# Reading a nanobody interface, one change at a time

The target was a DUF1311 domain-containing protein from Rhodobacterales, possibly a single domain of it.

Target sequence: MKGLWAVLLLIVPMPAVAQEWDCTDFAALPQQGINACLAEEYARVDAELNAVYQSVLADAQGAMPDLIRTAQRAWIPFRDAACEAEAEFMRGAPAEAALRLSCLIRLTETRTDELGYLDHGE

Starting nanobody: EVQLVESGGGLVQPGGSLRLSCAASGSFLNGLPKAWYRQAPGKGRELVAGITTSGTTVYADSVKGRFTISRDNAKNTLYLQMNSLRPEDTAVYYCAFSLGPLSDDSKFAYWGQGTLVTVSS

In silico complex, binder last:
Amino acid sequence: MKGLWAVLLLIVPMPAVAQEWDCTDFAALPQQGINACLAEEYARVDAELNAVYQSVLADAQGAMPDLIRTAQRAWIPFRDAACEAEAEFMRGAPAEAALRLSCLIRLTETRTDELGYLDHGE
Amino acid sequence: EVQLVESGGGLVQPGGSLRLSCAASGSFLNGLPKAWYRQAPGKGRELVAGITTSGTTVYADSVKGRFTISRDNAKNTLYLQMNSLRPEDTAVYYCAFSLGPLSDDSKFAYWGQGTLVTVSS
């Protein structure tokens, strides 16, 4: 009795190859490249906000830590709602993410600057 | 998906005027920072005028006092009024819309095909 071994070809999903986009010229990119560049930038800008936020909290005295936390907790849902409204112009299209991310970057950079004023205590 | 169409270019004598228009084919561009660029023969593209999301305007030194950028959000249209035109204003003029601040040229993702302005006697 010759046993036929059925070779099960396991389809191992290959990890998606990360495309490296040249973010120095958006006009030369497809929409997915623009979205990827903006997502990377948002990650950096968000990390900077979080670093400034923690630094400001660490230096704050008296009632200031609770006031700063309260303001930030109100700001997060405002940011998300405002950027959802901007992204609505391209709802369902690939450019929707670009509008949302552009808004997120702008509001987050502005917030980082605003928090910076509190760090100086002036 | 996104199209910007310039119009209003042409041949004009020195001292003349032209008004450029840029029509956006999508509705979303009203909130973006907007600019006019130009490229003269043998030169790189340069920013001519820009308008921020809040309506603040900037101009190249070479056009201040002669050119006016404006927008009509209801019509999705950007304008450049060009007065007192000079031969050195001869160029292809492009409208461009940015996903970032006007100071970051890399973020101008959406460009028209350009309209030729020739200032010559």
């Amino acid at each position: 009795m010759k046993g036929l071994w059925a070779v099960l070809l396991l389809i191992v999903p290959m990890p998606a190859v990360a495309q490296e986009w040249d973010c120095t010229d958006f006009a030369a990119l497809p929409q997915q490249g623009i979205n990827a560049c903006l997502a990377e930038e948002y990650a950096r800008v968000d990390a900077e906000l979080n670093a400034v936020y923690q630094s400001v909290l660490a230096d704050a005295q008296g009632a200031m830590p609770d006031l700063i936390r309260t303001a930030q907790r109100a700001w997060i849902p405002f940011r998300d709602a405002a950027c959802e409204a901007e992204a609505e112009f391209m709802r369902g299209a690939p450019a929707e993410a670009a509008l949302r991310l552009s808004c997120l970057i702008r509001l987050t950079e502005t917030r980082t600057d605003e928090l910076g004023y509190l760090d100086h205590g002036e | 998906e996104v199209q910007l169409v310039e119009s209003g270019g042409g041949l004009v004598q020195p001292g003349g005027s032209l008004r450029l228009s840029c029509a956006a084919s999508g509705s979303f561009l009203n909130g973006l920072p907007k600019a006019w660029y130009r490229q003269a023969p043998g030169k790189g593209r340069e920013l001519v005028a820009g308008i921020t999301t809040s309506g603040t305007t900037v101009y190249a030194d070479s056009v201040k006092g002669r050119f006016t950028i404006s927008r009509d959000n209801a019509k999705n249209t950007l304008y450049l009024q060009m007065n007192s035109l000079r031969p050195e204003d001869t160029a292809v003029y492009y409208c461009a819309f940015s996903l970032g601040p006007l100071s970051d040229d890399s973020k101008f993702a959406y460009w028209g095909q350009g309209t030729l302005v020739t200032v010559s006697s």

Residues are numbered sequentially along each chain, not by an antibody scheme. All structures and binding effects here were computed rather than measured, and may be mistaken.

The starting binder sat on a largely helical surface. Its CDR1 residue Phe28 lay against target Phe89, Met90 and Leu99. In CDR3, binder Leu99, Lys107 and Ala109 gathered around target Phe26, while binder Ser106 hydrogen-bonded to that residue's backbone.

## Trial 1: Phe28→Tyr + Lys107→Gly

Binder Phe28 occupied its hydrophobic patch, and Lys107 both touched target Phe26 and formed a salt bridge with Glu41. Relative to the start, these changes lowered predicted affinity sharply. The variant could not be placed reliably. Either a hydroxyl among nonpolar groups or the loss of lysine's contacts might have been responsible.

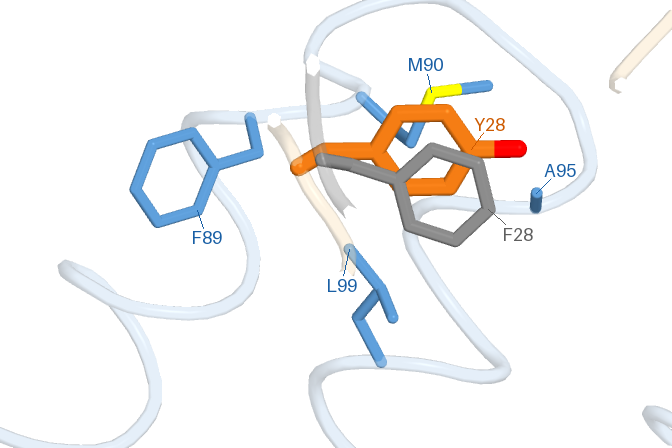
Phe28→Tyr, overlaid on the earlier pose near target Phe89, Met90 and Leu99, with the old side chain gray, the new one orange and target residues blue. Dashes in these pictures mark polar contacts in a single prediction; the text counts only contacts that most of the models share.

## Trial 2: Leu99→Tyr + Phe108→Tyr

Binder Leu99 touched target Phe26 and hydrogen-bonded through its backbone to Ser102; binder Phe108 only grazed target Phe26 and Ala27. This variant was predicted to bind better and became the best design so far. Tyr99 kept the old contacts and also reached target Ile34, Leu38 and Ala98, while Tyr108 made a backbone hydrogen bond with Ala27. The larger ring at 99 plausibly covered more hydrophobic surface, though neither change was tested alone.

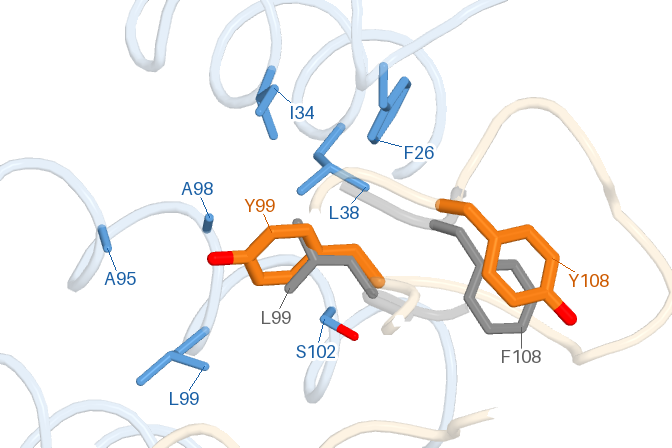
Leu99→Tyr + Phe108→Tyr near target Phe26, Ile34, Leu38, Ala98 and Ser102.

## Trial 3: Gly31→Phe + Ser106→Arg

Binder Gly31 had no steady contact, while Ser106 lay against target Thr24 and bonded to the Phe26 backbone. As a result of the changes, predicted affinity rose, and both were carried forward. Phe31 met target Phe89 and Leu99, and Arg106 preserved serine's contacts, although binder Tyr108 lost its bond to target Ala27. Extra nonpolar burial by Phe31 was a likely contributor, but arginine's share could not be separated.

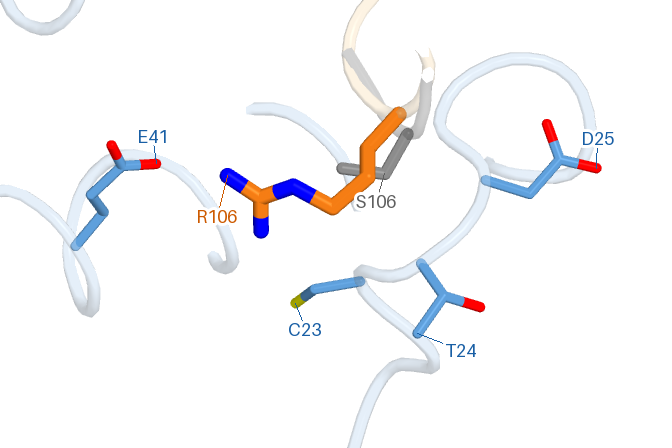
Ser106→Arg beside target Cys23, Thr24, Asp25 and Glu41.

## Trial 4: Tyr99→Val + Tyr108→Trp

Binder Tyr99 spanned target Phe26, Ile34, Leu38 and Ala98, whereas Tyr108 merely brushed Phe26 and Ala27. Against the best design so far, modelled affinity fell, and the pair was dropped. Val99 no longer reached Ile34 or Ala98, and Trp108 stayed peripheral. Binder Leu32, Ala109 and Trp111 picked up contacts, apparently too little to make up for the smaller side chain.

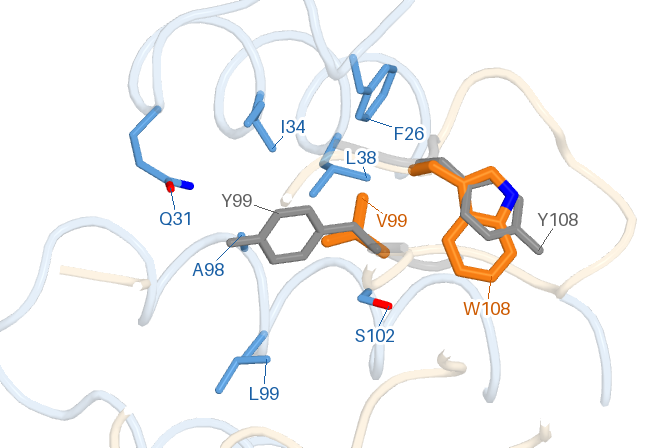
Tyr99→Val + Tyr108→Trp near target Phe26, Ile34, Leu38 and Ala98.

## Trial 5: Gly100→Leu

Binder Gly100, in CDR3, made no lasting contact. The leucine variant was expected to bind better and became the best design so far. Leu100 nestled among target Phe26, Leu38, Glu41 and Ile105, probably filling a vacant, mostly hydrophobic space.

Other contacts shifted too. Binder Thr53 reached target Arg106, binder Pro101 met target Ile105, and binder Tyr99 traded target Phe26 for Ser102. The gain came despite losing binder Lys107's salt bridge and a hydrogen bond from binder Tyr110 to target Gln31.

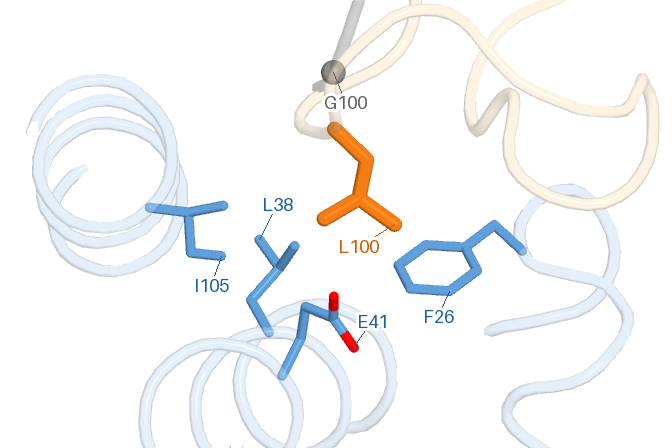
Gly100→Leu among target Phe26, Leu38, Glu41 and Ile105.

## Trial 6: Tyr99→Ile + Pro101→Val

Binder Tyr99 now rested on target Ile34, Leu38, Ala98 and Ser102, and Pro101 on Ile105. With these changes, much predicted affinity was lost, and no dependable pose emerged. Isoleucine may have lacked tyrosine's reach, or removing proline may have loosened the loop.

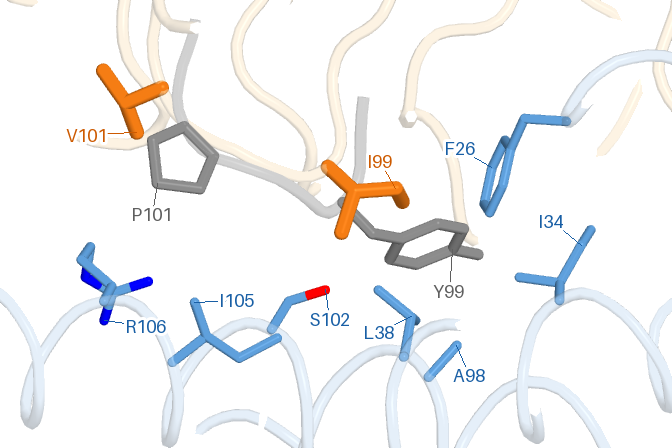
Tyr99→Ile + Pro101→Val near target Ile34, Leu38, Ala98, Ser102 and Ile105.

## Trial 7: Lys107→Met

Binder Lys107, by now without its salt bridge, leaned on target Phe26. Compared with the best design so far, computed affinity was greatly lowered. Met107 still touched Phe26, so the contacts did not explain the loss.

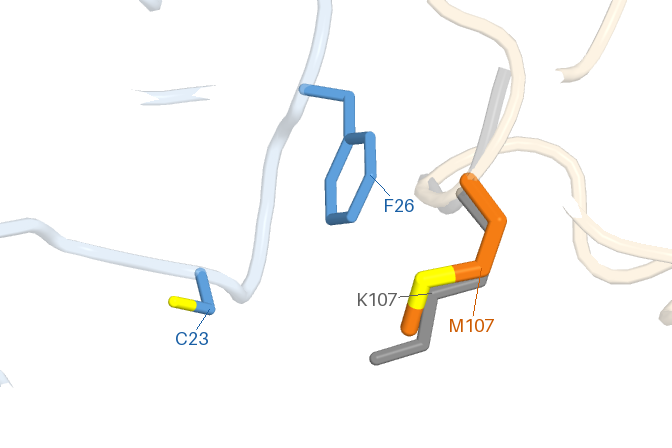
Lys107→Met beside target Cys23 and Phe26.

## Trial 8: Tyr99→Lys + Tyr108→Arg

Binder Tyr99 covered the surface around target Ile34 and Leu38, and Tyr108 again had its backbone bond to Ala27. This variant was discarded, being predicted to bind far worse. Its position on the target was uncertain. Burying a charge at 99 would plausibly be costly, though Arg108 may also have contributed.

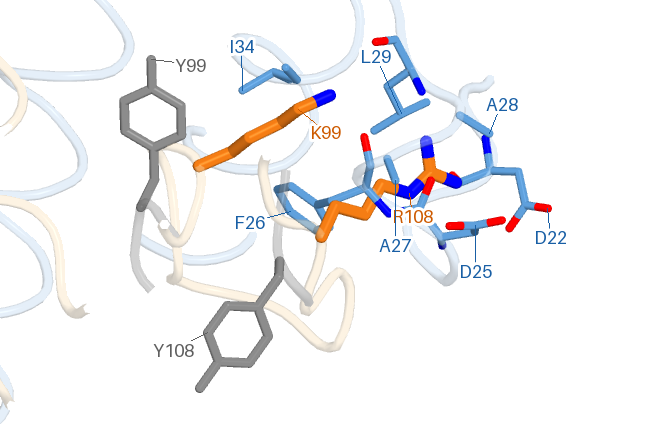
Tyr99→Lys + Tyr108→Arg, overlaid on the earlier pose near target Asp25, Phe26, Ala27 and Ile34.

## Trial 9: Phe28→Thr + Phe31→Tyr

Binder Phe28 contacted target Met90 and Leu99, and Phe31 contacted Glu86, Phe89 and Leu99. The changes cost a great deal of expected affinity and left no trustworthy pose. Both added hydroxyls at a largely nonpolar patch, and threonine also removed a ring, which may explain the result.

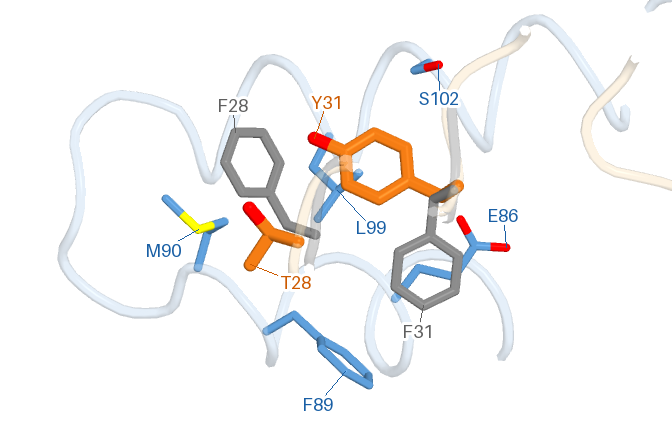
Phe28→Thr + Phe31→Tyr, overlaid on the earlier pose near target Glu86, Phe89, Met90 and Leu99.

## Trial 10: Tyr99→Asn + Ala109→Met

Binder Tyr99 lay across target Ile34, Leu38 and Ala98, while Ala109 skimmed Phe26, Ala27 and Ile34. Predicted affinity dropped far below that of the best design so far, and the binding arrangement was unresolved. Small, polar asparagine probably suited this surface poorly, and methionine may have crowded its edge.

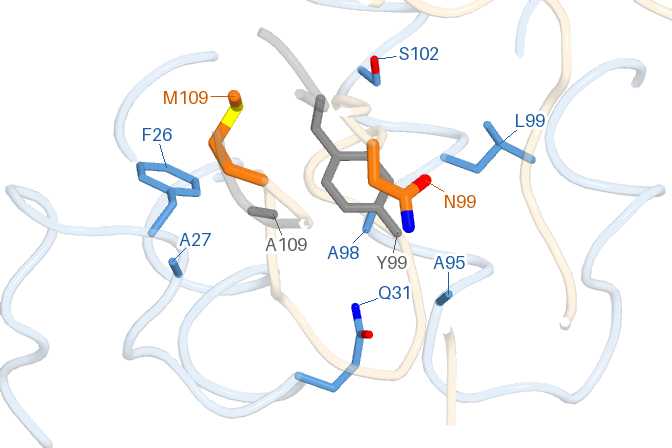
Tyr99→Asn + Ala109→Met, overlaid on the earlier pose near target Phe26, Ala27, Gln31 and Ala98.

## Trial 11: Phe31→Leu + Leu32→Ile

Binder Phe31 sat against target Glu86, Phe89 and Leu99; binder Leu32 lightly touched target Leu99 and Ser102. This variant was modelled as binding much worse and was set aside. Leu31 met Phe89 and Met90 but missed Glu86 and Leu99, and Ile32 remained marginal. Shape, as well as hydrophobicity, seemed to matter here.

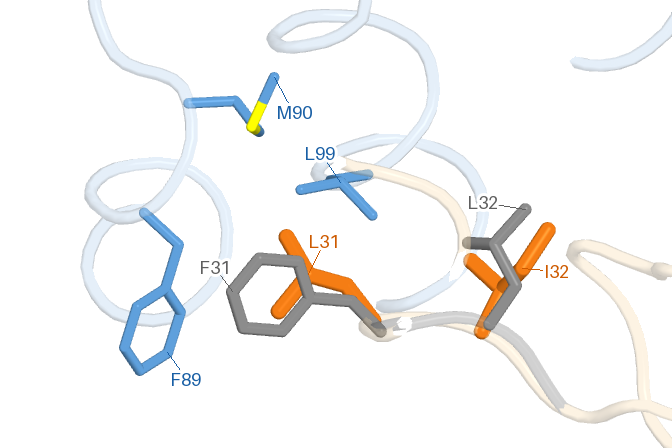
Phe31→Leu + Leu32→Ile near target Phe89, Met90 and Leu99, with the old binder laid onto the new pose.

## Trial 12: Leu32→Phe + Leu100→Lys

Binder Leu32 was at the fringe of target Leu99 and Ser102, while Leu100 lay among Phe26, Leu38, Glu41 and Ile105. After these changes, predicted affinity fell steeply. The pose shifted, and Phe32 settled against target Leu99 and Ser102. Lys100 formed salt bridges with target Glu41 and Glu109, but left Phe26 and Leu38 and approached the positive Arg44. The new ion pairs apparently could not repay the lost packing and the repulsion.

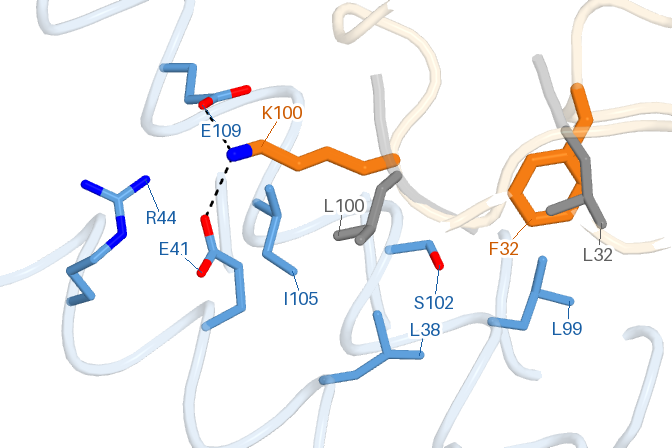
Leu32→Phe + Leu100→Lys near target Glu41, Arg44, Leu99, Ser102 and Glu109.

## Trial 13: Tyr99→Gly + Leu100→Lys

Together, binder Tyr99 and Leu100 covered target Phe26, Ile34, Leu38, Ala98 and Ile105, among others. Relative to the best design so far, expected affinity was severely reduced, and no convincing placement was found. Removing one side chain and charging its neighbor probably dismantled the hydrophobic center of the interface.

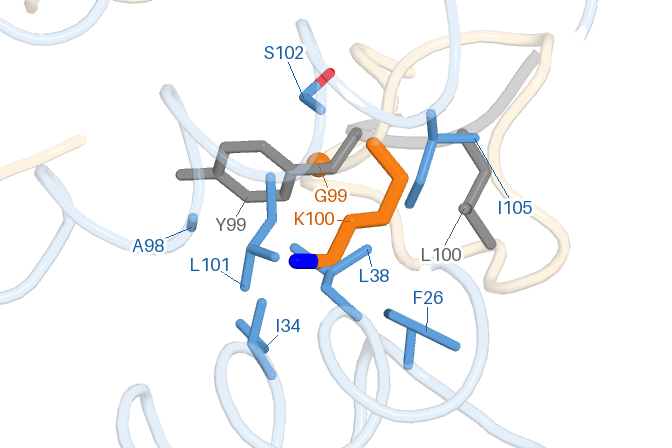
Tyr99→Gly + Leu100→Lys, overlaid on the earlier pose near target Phe26, Ile34, Leu38 and Ile105.

## Trial 14: Leu100→Lys

Here binder Leu100, with its contacts to target Phe26, Leu38, Glu41 and Ile105, was changed alone. The variant was predicted to bind far worse and was not kept. It had no reliable pose. Lysine was therefore sufficient for a large loss, suggesting that this space favored nonpolar packing despite the nearby glutamates.

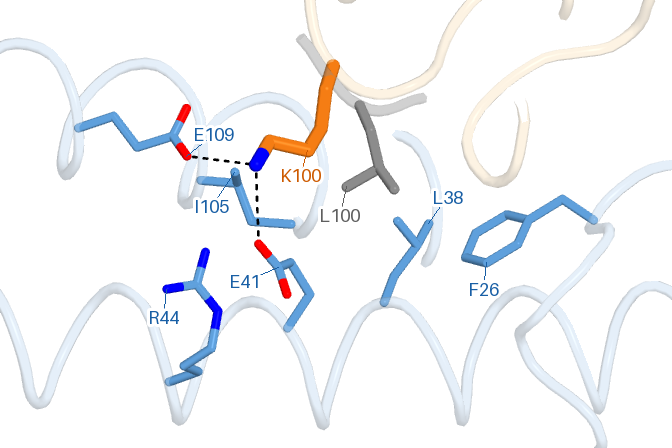
Leu100→Lys near target Phe26, Leu38, Glu41, Arg44, Ile105 and Glu109.

## Trial 15: Phe31→Tyr + Pro101→Thr

Binder Phe31 touched target Glu86, Phe89 and Leu99, and Pro101 touched Ile105. These changes brought a large loss of computed affinity. Tyr31 gave up target Leu99, Thr101 made no steady contact, and binder Leu100 lost target Glu41, although binder Tyr110 regained its bond to target Gln31. Weaker packing at either changed position could have been the cause.

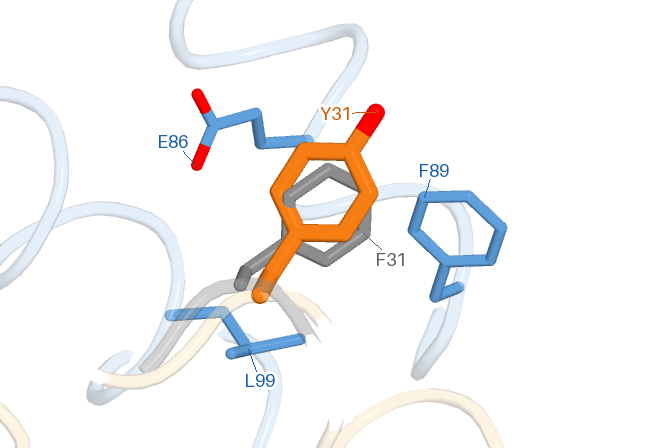
Phe31→Tyr beside target Glu86, Phe89 and Leu99.

## The final design

The best design overall came from trial 5 and carried Gly31→Phe + Leu99→Tyr + Gly100→Leu + Ser106→Arg + Phe108→Tyr. It was predicted to bind far better than the start, with a confidently modelled interface.

Final sequence: EVQLVESGGGLVQPGGSLRLSCAASGSFLNFLPKAWYRQAPGKGRELVAGITTSGTTVYADSVKGRFTISRDNAKNTLYLQMNSLRPEDTAVYYCAFSYLPLSDDRKYAYWGQGTLVTVSS

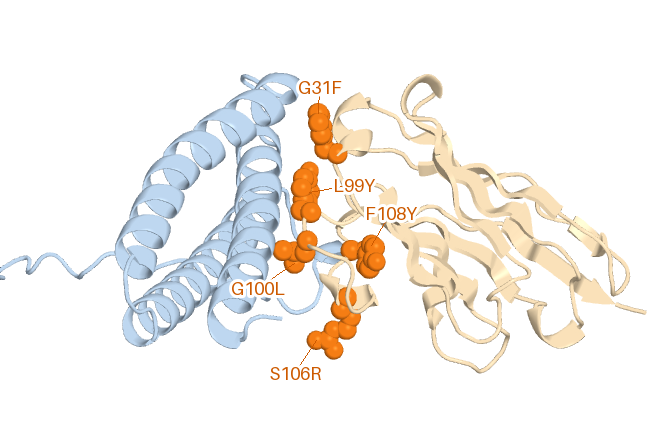
The final complex, with the target pale blue, the binder pale orange and side chains that differ from the start as orange spheres.

## What this target wants from a binder

The predictions favored covering two hydrophobic areas. At target Phe89, Met90 and Leu99, they favored phenylalanines at binder 28 and 31. Across target Phe26, Ile34, Leu38, Ala98 and Ile105, they favored a large aromatic at binder 99, nonpolar leucine at 100 and proline at 101.

Hydrogen bonds supplemented this packing. Binder Tyr99 bonded through its backbone to target Ser102, binder Arg106 to the target backbone at Thr24 and Phe26, and binder Tyr108 to the Ala27 backbone. Since most of these used the binder's main chain, they said little about side-chain preference.

The clearest things to avoid, each predicted to be harmful on its own, were lysine at binder 100 and methionine in place of Lys107. The predictions also disfavored smaller or charged residues at 99 and replacements for Phe28, Phe31 or Pro101, although that evidence came only from paired changes.